# Reshaping a nanobody against Yarrowia lipolytica YALI0D02453p

The surface that this nanobody covers on YALI0D02453p, a protein of the yeast Yarrowia lipolytica, is mostly loop. It takes in the N-terminal stretch, a short strand with the loop that follows it, and a segment near the C terminus. All structures and outcomes here are computed predictions, untested by experiment.

Target sequence: MGMIYIKQAQQEHTSTSQLPLIAGNNSYLGDLLNSDAPPDKQLSAGFFRQLKGEPLKYKYDYDEMKICVEGGMRVSDGTQTVDAKPGDIFYFHDGDEITFDTDDYALNFFVGLRPKGQV

Starting binder: QVQLQESGGGLVQAGGSLRLSCAVSGSSFSIYPAGWYRQAPGKQREFVASINRGGYTNYRDSVKGRFTISRDNAKNTVYLQMNSLKPEDTAVYYCNALLLDREHPGEADNYWGQGTQVTVSS

Co-folded model of the target and the binder:
């Protein structure tokens, strides 16, 4: 199978009308790409948009890497808090409990080791 | 231009069955991974089932054993067979898929259908 690419994904697939609301009234996340592998080896990639409001508290039961691409957010694992800016990359381990918060908005691209839709 | 179109929704009594279809308009596109989501009034859109190109499926716990996602690549269609329906399954059901454009090898894009209403009466 050759390379798969989506043109202008950050511009075209990241609005709140396109990304599913996964928590509160302000946490939006949707998968765009999913690998062909069995469930325990599937990669799912997409965008996470967090708006101002209730912080998202999320417990990972899979590994995920994430890059902030717009805005900014506070990210805490319970022992440290980081103010993420565009270009910052995170690695969240299976078992991590993470709080995501923002004063305005943040947009992130992620790749997680999980099946499509399991968030 | 290219669109995903859901069909097969309707009104059904509890315990009944429905089969949803999600078809692609346009013969030059093929379905890569696909999923079904649902949204009841005043609630969040929630994941129901997914199928990747390799044929591996995944389900929300509350539908396991009752719903079956499948695909027919020759018809460019994804299905959701819903058995033993309950009133809490009432929602608009949306399909979501990555479509590959055979006229531009490697090029893909993400699409949502417009939804089909499923109403389960008690």
């Amino acid at each position: 199978m050759g390379m798969i690419y989506i043109k202008q994904a950050q511009q075209e697939h990241t609005s709140t009308s396109q990304l599913p609301l996964i928590a509160g009234n302000n946490s939006y996340l949707g998968d765009l790409l999913n690998s062909d592998a069995p469930p325990d080896k599937q990669l799912s990639a997409g965008f996470f948009r967090q708006l101002k409001g209730e912080p998202l508290k999320y417990k990972y039961d899979y590994d995920e890497m994430k890059i902030c691409v717009e805005g900014g957010m506070r990210v805490s694992d319970g022992t440290q808090t980081v103010d993420a800016k565009p270009g910052d990359i995170f690695y969240f381990h299976d078992g991590d409990e993470i709080t995501f918060d923002t004063d305005d908005y943040a947009l992130n691209f992620f790749v997680g080791l999980r099946p499509k839709g399991q968030v | 231009q290219v669109q995903l179109q859901e069909s097969g929704g309707g009104l059904v009594q509890a315990g009944g069955s429905l089969r949803l279809s999600c078809a692609v308009s346009g013969s030059s596109f093929s379905i890569y991974p696909a999923g079904w989501y649902r949204q009841a009034p005043g609630k969040q859109r929630e994941f129901v089932a997914s199928i990747n190109r390799g044929g591996y499926t995944n389900y929300r716990d509350s539908v396991k054993g009752r719903f079956t996602i499948s695909r027919d690549n020759a018809k460019n269609t994804v299905y959701l067979q819903m058995n033993s329906l309950k009133p809490e399954d009432t929602a608009v059901y949306y399909c979501n898929a990555l479509l590959l454009d055979r006229e531009h090898p490697g090029e893909a894009d993400n699409y949502w259908g417009q939804g089909t209403q499923v109403t389960v009466s008690s």

Residues are numbered sequentially along each chain, not by an antibody scheme, and CDR1 to CDR3 are the binder's variable loops. Target residues are labelled as such, and all others belong to the binder. Each variant is made from and compared with the reference, meaning the best design so far.

1. Problem: What happens when Asp109 in CDR3 of the starting binder changes to Tyr? Solution: The replacement is predicted to be advantageous, and this variant becomes the reference. Asp109 hydrogen bonds to target His13, whereas the tyrosine has no lasting partner, and Ser50 also loses its bond to the backbone of target Lys116. These contacts do not explain the gain.

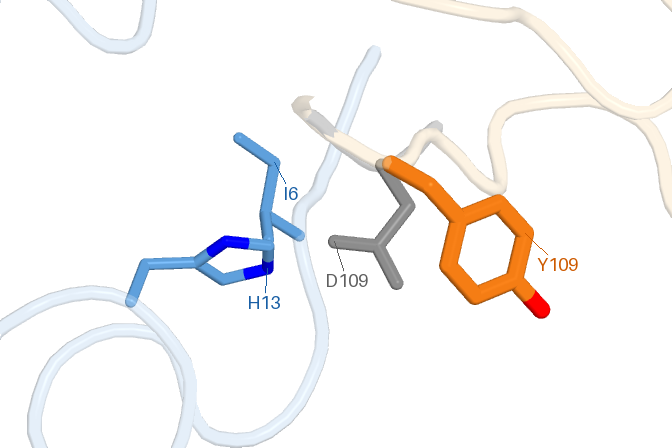
Asp109 to Tyr, with the old side chain in gray, the new one in orange, and target Ile6 and His13 in blue. These views use one predicted model apiece and draw its polar contacts as dashes; the description keeps to bonds found in a majority of the models.

2. Problem: How does the binder fare with Tyr56 to Leu in CDR2, plus Leu100 to Val and Pro105 to Leu in CDR3? Solution: The set is predicted to be very damaging and is dropped. In the reference, Tyr56 lies against target Ala37, Pro38 and Pro39, Leu100 meets target Ile4, and Pro105 has no regular partner. The variant cannot be placed reliably on the target. Smaller side chains at 56 and 100 may cover these nonpolar patches poorly, but no replacement is tested alone.

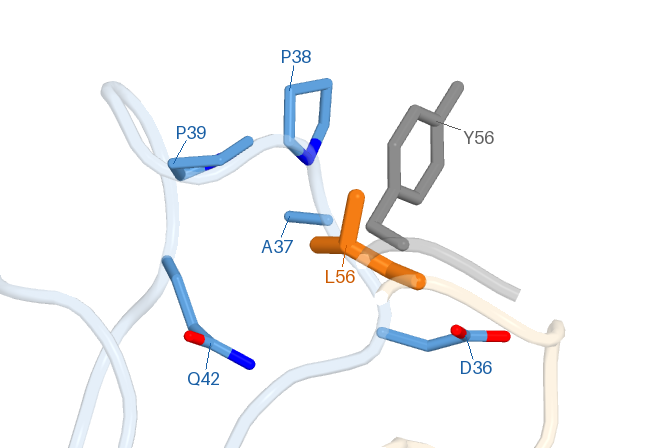
Tyr56 to Leu, with target Ala37, Pro38 and Pro39.

3. Problem: What follows from Gly54 to Glu and Tyr56 to His in CDR2, with Leu98 to Ala in CDR3? Solution: The predicted effect is severely harmful, so the reference stays. No dependable arrangement of the complex emerges, leaving only the old contacts as clues. Glutamate could bring a like charge near target Asp36, histidine offers the target's prolines a smaller ring, and alanine probably cannot reach target Ile6 and Leu33 as Leu98 does.

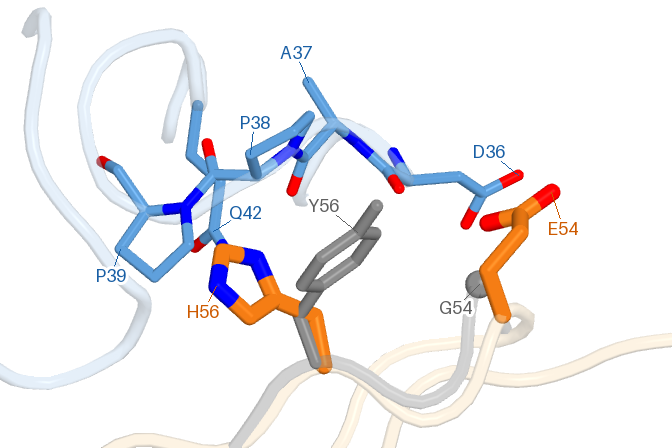
Tyr56 to His and Gly54 to Glu, overlaid on the reference pose, with target Asp36 through Pro39.

4. Problem: What is the effect of Pro33 to Asp in CDR1, Asn58 to Ser in CDR2 and Asn110 to Pro in CDR3? Solution: Together they are predicted to be highly advantageous, and all enter the reference. Position 110 gives up a hydrogen bond to the backbone of target Leu32, but the proline ring rests against target Ile6, His13 and Leu32. Position 58 trades packing against target Pro115 and Gln118 for a hydrogen bond to the latter, while Asp33 only grazes target Asn34, where Pro33 sat closely. The broader packing at 110 is a plausible contributor, though the credit cannot be divided.

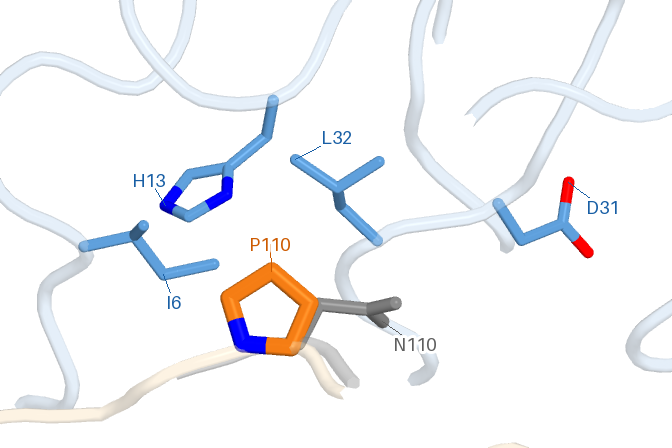
Asn110 to Pro, with target Ile6, His13, Asp31 and Leu32.

5. Problem: How do Asn52 to Phe and Arg53 to Tyr in CDR2 work alongside Ala108 to Ile in CDR3? Solution: This variant is predicted to be strongly damaging and is set aside. Phe52 touches target Asn34, Asp36, Gln42 and Lys116, but cannot make the asparagine's hydrogen bonds to target Asp36 and the backbone of target Ala37. Tyr53 still meets target Met1, and Ile108 adds contact with target Ile4 and Ile6. Meanwhile Phe47, Ser58 and Tyr59 lose contacts with target Gln118. Extra packing seems a poor exchange for these polar links.

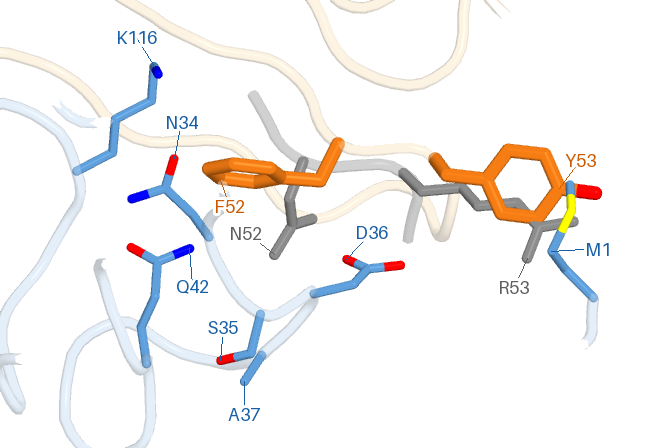
Asn52 to Phe and Arg53 to Tyr, with target Met1, Asn34, Asp36, Gln42 and Lys116.

6. Problem: What does Glu103 to Val in CDR3 do alone? Solution: It is predicted to be very harmful and is not kept. Glu103 has no persistent contact with the target, yet with valine the binder's placement becomes uncertain. The contacts offer no explanation, although the loop's shape or charge may be involved.

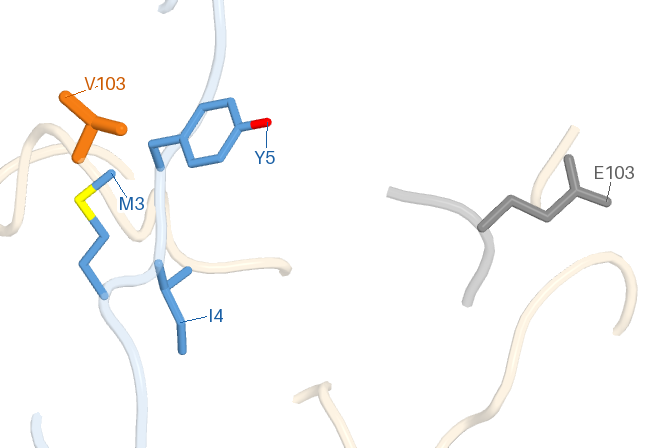
Glu103 to Val, overlaid on the reference pose, with target Met3, Ile4 and Tyr5.

7. Problem: What comes of pairing Tyr56 to Ile in CDR2 with Pro105 to Phe in CDR3? Solution: The reference stands, as the pair is predicted to be highly damaging. The binder shifts, taking position 56 from target Ala37, Pro38 and Pro39 to target Gln18 and Pro20. Position 105, formerly just brushing target Tyr5, now meets target Tyr105. Asn52 loses its bond to target Ala37, and Leu100 leaves target Ile4. Either the loss of one aromatic ring or the arrival of the other could drive the move.

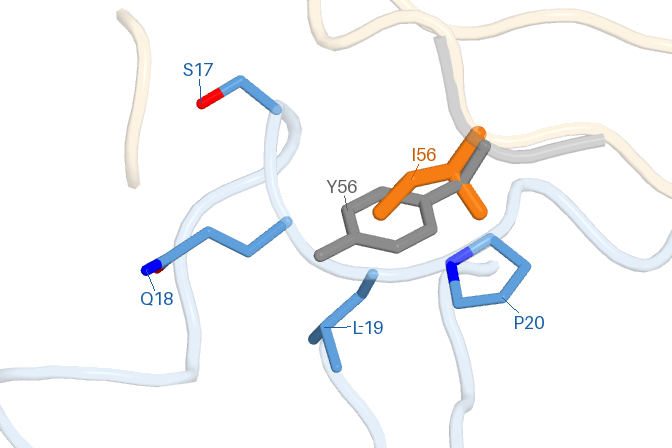
Tyr56 to Ile, with the earlier binder overlaid on the variant's pose, beside target Ser17 through Pro20.

8. Problem: How does the design respond to Tyr32 to Asn in CDR1, Arg53 to Phe in CDR2 and Leu100 to Phe in CDR3? Solution: The combination is predicted to be severely harmful and is discarded. Position 32 lets go of target Ile4, and position 53 leaves target Met1 to skim target Asp36. Phe100 now covers both target Met1 and Ile4. Its bulk may displace its neighbours, but the cause is not isolated.

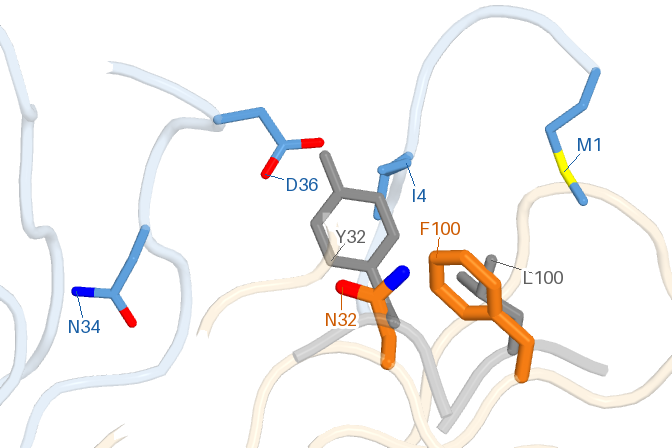
Leu100 to Phe and Tyr32 to Asn, with target Met1, Ile4, Asn34 and Asp36.

9. Problem: What if CDR2 carries both Arg53 to Phe and Tyr56 to Thr? Solution: These replacements are predicted to be damaging, and neither is retained. Phe53 keeps contact with target Met1 and adds target Asp36. Thr56 reaches only target Pro39, leaving target Ala37 and Pro38 behind. Aromatic faces stack well against proline rings, so the missing tyrosine is a likely cost.

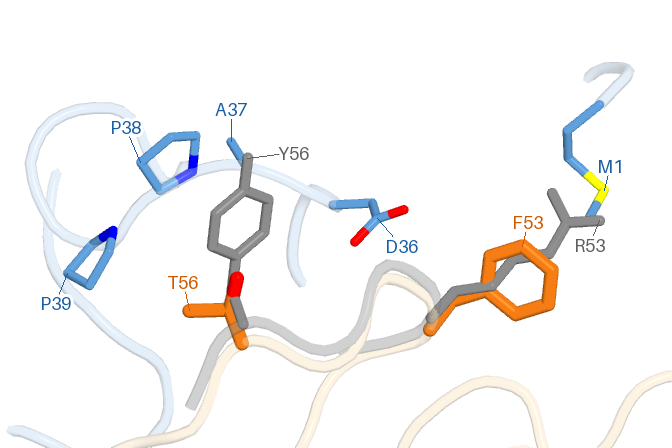
Tyr56 to Thr and Arg53 to Phe, with target Met1 and Asp36 through Pro39.

10. Problem: Where do Asp33 to Gln in CDR1, and Leu98 to Met and Pro110 to Val in CDR3, lead? Solution: The prediction is that they are harmful, so the reference is unchanged. Met98 and Val110 keep their predecessors' partners, and Gln33 bonds to the backbone of target Asn34. Other contacts appear, including a bond from Tyr32 to target Asp36. However, Asn52 loses its packing against target Asp36 and its bond to target Ala37, and Phe47 parts from target Gln118. Those losses may outweigh the additions.

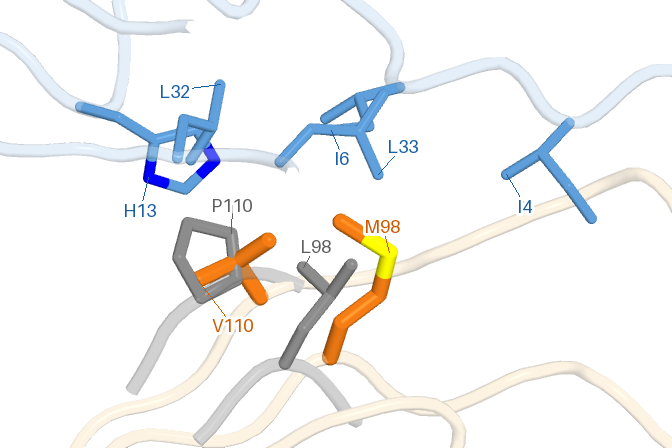
Leu98 to Met and Pro110 to Val, with target Ile6, His13, Leu32 and Leu33.

11. Problem: What results from Asp101 to Ser, Glu103 to Val and Pro110 to Thr, all in CDR3? Solution: Predicted to be very damaging, the set is left behind. Neither acidic residue has a stable target partner in the reference, while Pro110 sits against target Ile6, His13 and Leu32. The variant has no trustworthy placement. Glu103 to Val does the same alone in variant 6, so little can be learned about the other replacements.

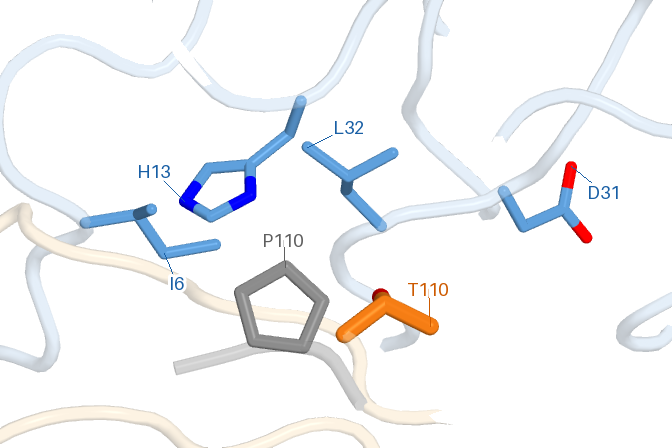
Pro110 to Thr, overlaid on the reference pose, with target Ile6, His13 and Leu32.

12. Problem: How does Asp33 to Pro in CDR1 combine with Leu100 to Asp and Pro110 to Thr in CDR3? Solution: The change is predicted to be strongly harmful and is not adopted. Pro33 lies against target Asn34 and Lys116, but Asp100 abandons target Ile4, and Thr110 scarcely reaches target His13 and Leu32. Gly106 and Glu107 also lose hydrogen bonds to target Tyr5. Polar side chains facing largely nonpolar patches probably loosen CDR3.

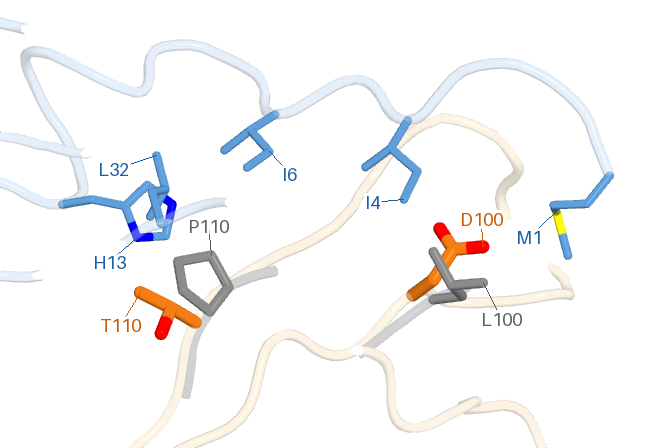
Pro110 to Thr and Leu100 to Asp, with target Ile4, Ile6, His13 and Leu32.

13. Problem: What do Tyr32 to Asn in CDR1 and Asp101 to Ser in CDR3 do together? Solution: They are predicted to be helpful, and both join the reference. Asn32 only brushes target Ile4, against which the tyrosine rested, and position 101 still has no regular partner. Elsewhere, Asp33 gains packing against target Asn34 and a salt bridge to target Lys116, and Ser50 bonds to that lysine's backbone, though Gly54 loses a bond to target Asp36. The benefit may therefore be indirect. Both replacements appear earlier in discarded sets, which shows why a group's outcome cannot be pinned on each member.

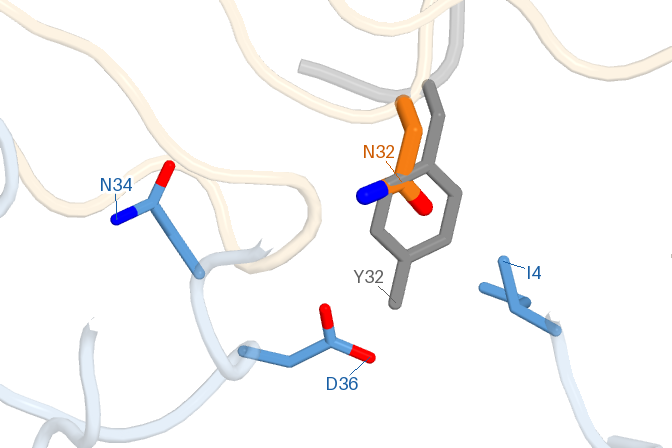
Tyr32 to Asn, with target Ile4, Asn34 and Asp36.

14. Problem: How does Ser50 to Tyr in CDR2 compare? Solution: It is predicted to be tolerated, with essentially no change, so the reference keeps serine. The ring lies against target Asn34 and Lys116, but the serine's hydrogen bond disappears, as do the Asp33 contacts with those residues and the Gln44 contact with target Ala23. New packing seems roughly to balance the losses.

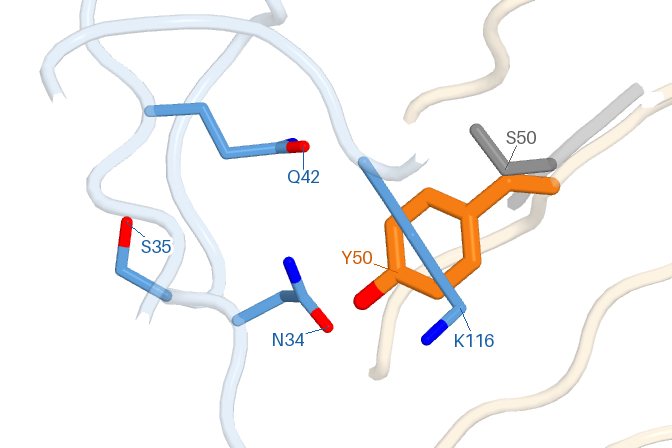
Ser50 to Tyr, with target Asn34, Ser35, Gln42 and Lys116.

15. Problem: What is the outcome of Ala34 to Leu in CDR1? Solution: Leucine is predicted to be highly damaging, and alanine stays. Both make only glancing contact with target Lys116, but in the variant Asn52 loses its bond to the backbone of target Asp36. That hardly explains so large an effect. The bigger side chain may disturb the nanobody's own packing.

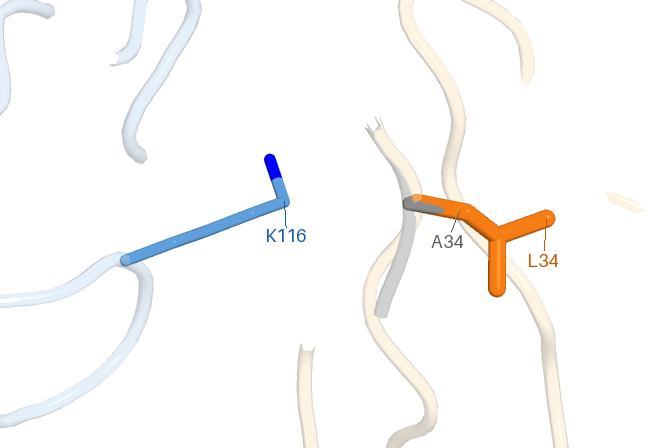
Ala34 to Leu, with target Lys116.

16. Problem: What happens with Asp33 to Pro in CDR1, Gly54 to Asn in CDR2 and Pro110 to Asn in CDR3? Solution: This set is predicted to be very harmful and is dropped. Asn54, Asn32 and Arg53 all gain polar links to target Asp36. However, Pro33 cannot form the salt bridge to target Lys116, Ser50 loses its bond there, and Asn110 keeps target Leu32 without target Ile6 or His13. Since this partly undoes variant 4, it suggests that Asp33, Pro110 or both matter.

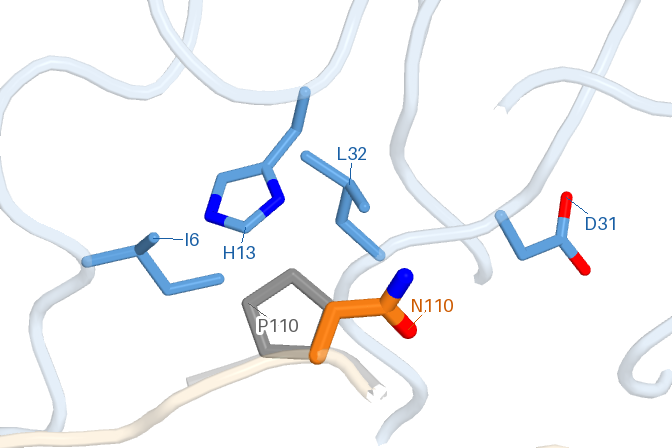
Pro110 to Asn, with target Ile6, His13, Asp31 and Leu32.

17. Problem: What does Gly106 to Ile in CDR3 bring? Solution: The replacement is predicted to be damaging, so glycine remains. Isoleucine preserves the backbone hydrogen bond with target Tyr5 and adds packing against target Met3 and Tyr5. In the framework, though, Gln44 loses target Ala23 and Phe47 loses target Lys116. Bulk at one edge may ease the binder away elsewhere, or the loop may need glycine's flexibility.

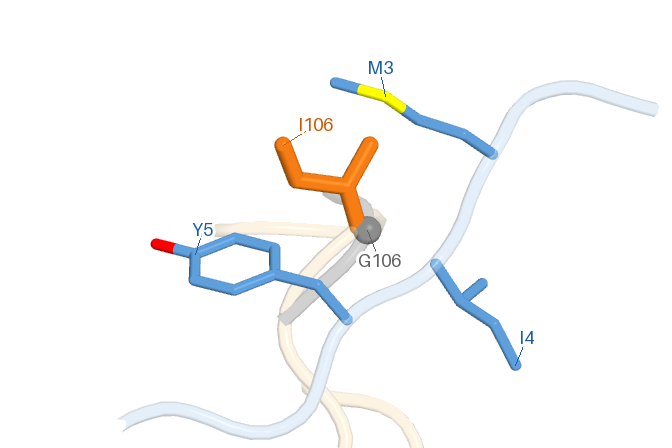
Gly106 to Ile, with target Met3, Ile4 and Tyr5.

The best design overall is variant 13, which carries Tyr32 to Asn, Pro33 to Asp, Asn58 to Ser, Asp101 to Ser, Asp109 to Tyr and Asn110 to Pro. Relative to the start, these are together predicted to be highly advantageous, and the interface is modelled with confidence.

Final binder: QVQLQESGGGLVQAGGSLRLSCAVSGSSFSINDAGWYRQAPGKQREFVASINRGGYTSYRDSVKGRFTISRDNAKNTVYLQMNSLKPEDTAVYYCNALLLSREHPGEAYPYWGQGTQVTVSS

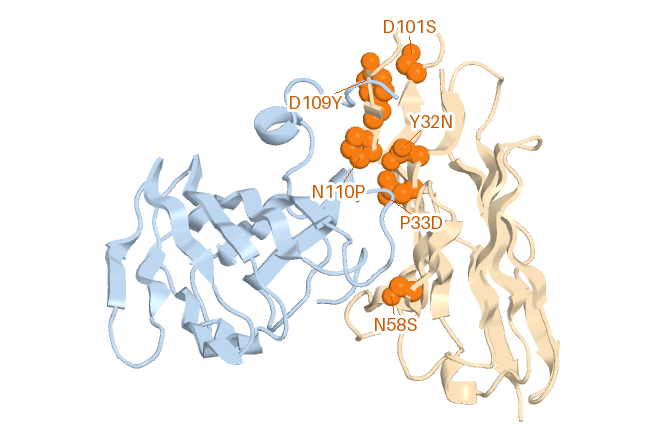
The whole final complex, with the target in pale blue, the binder in pale orange and side chains that differ from the start as orange spheres.

Against this target, the predictions favor a CDR3 with nonpolar side chains of moderate size: Leu98 on target Ile6, Leu100 on target Ile4, and Pro110 against target Ile6, His13 and Leu32. The backbones of Gly106 and Ala108 pair with target Tyr5, and acidic Glu107 meets target Lys7.

In CDR2 they favor the ring of Tyr56 over target Ala37 through Pro39, the amide of Asn52 bonding to the backbone of target Ser35 through Ala37, and a small polar Ser58 at target Gln118. Target Lys116 is met by acidic Asp33 and by hydrogen bonds from Ser50 and Asn96. Framework residues Gln44, Phe47 and Trp112 extend the interface, though alternatives there are untested.

The predictions argue against added bulk at 34 or 106 and against valine in place of Glu103. With less certainty, because the evidence comes from combined replacements, they also discourage changing Asn52, Arg53, Tyr56, Leu98, Leu100 or Pro110. Extra local packing is no guarantee of improvement here, since it often comes with contacts lost elsewhere.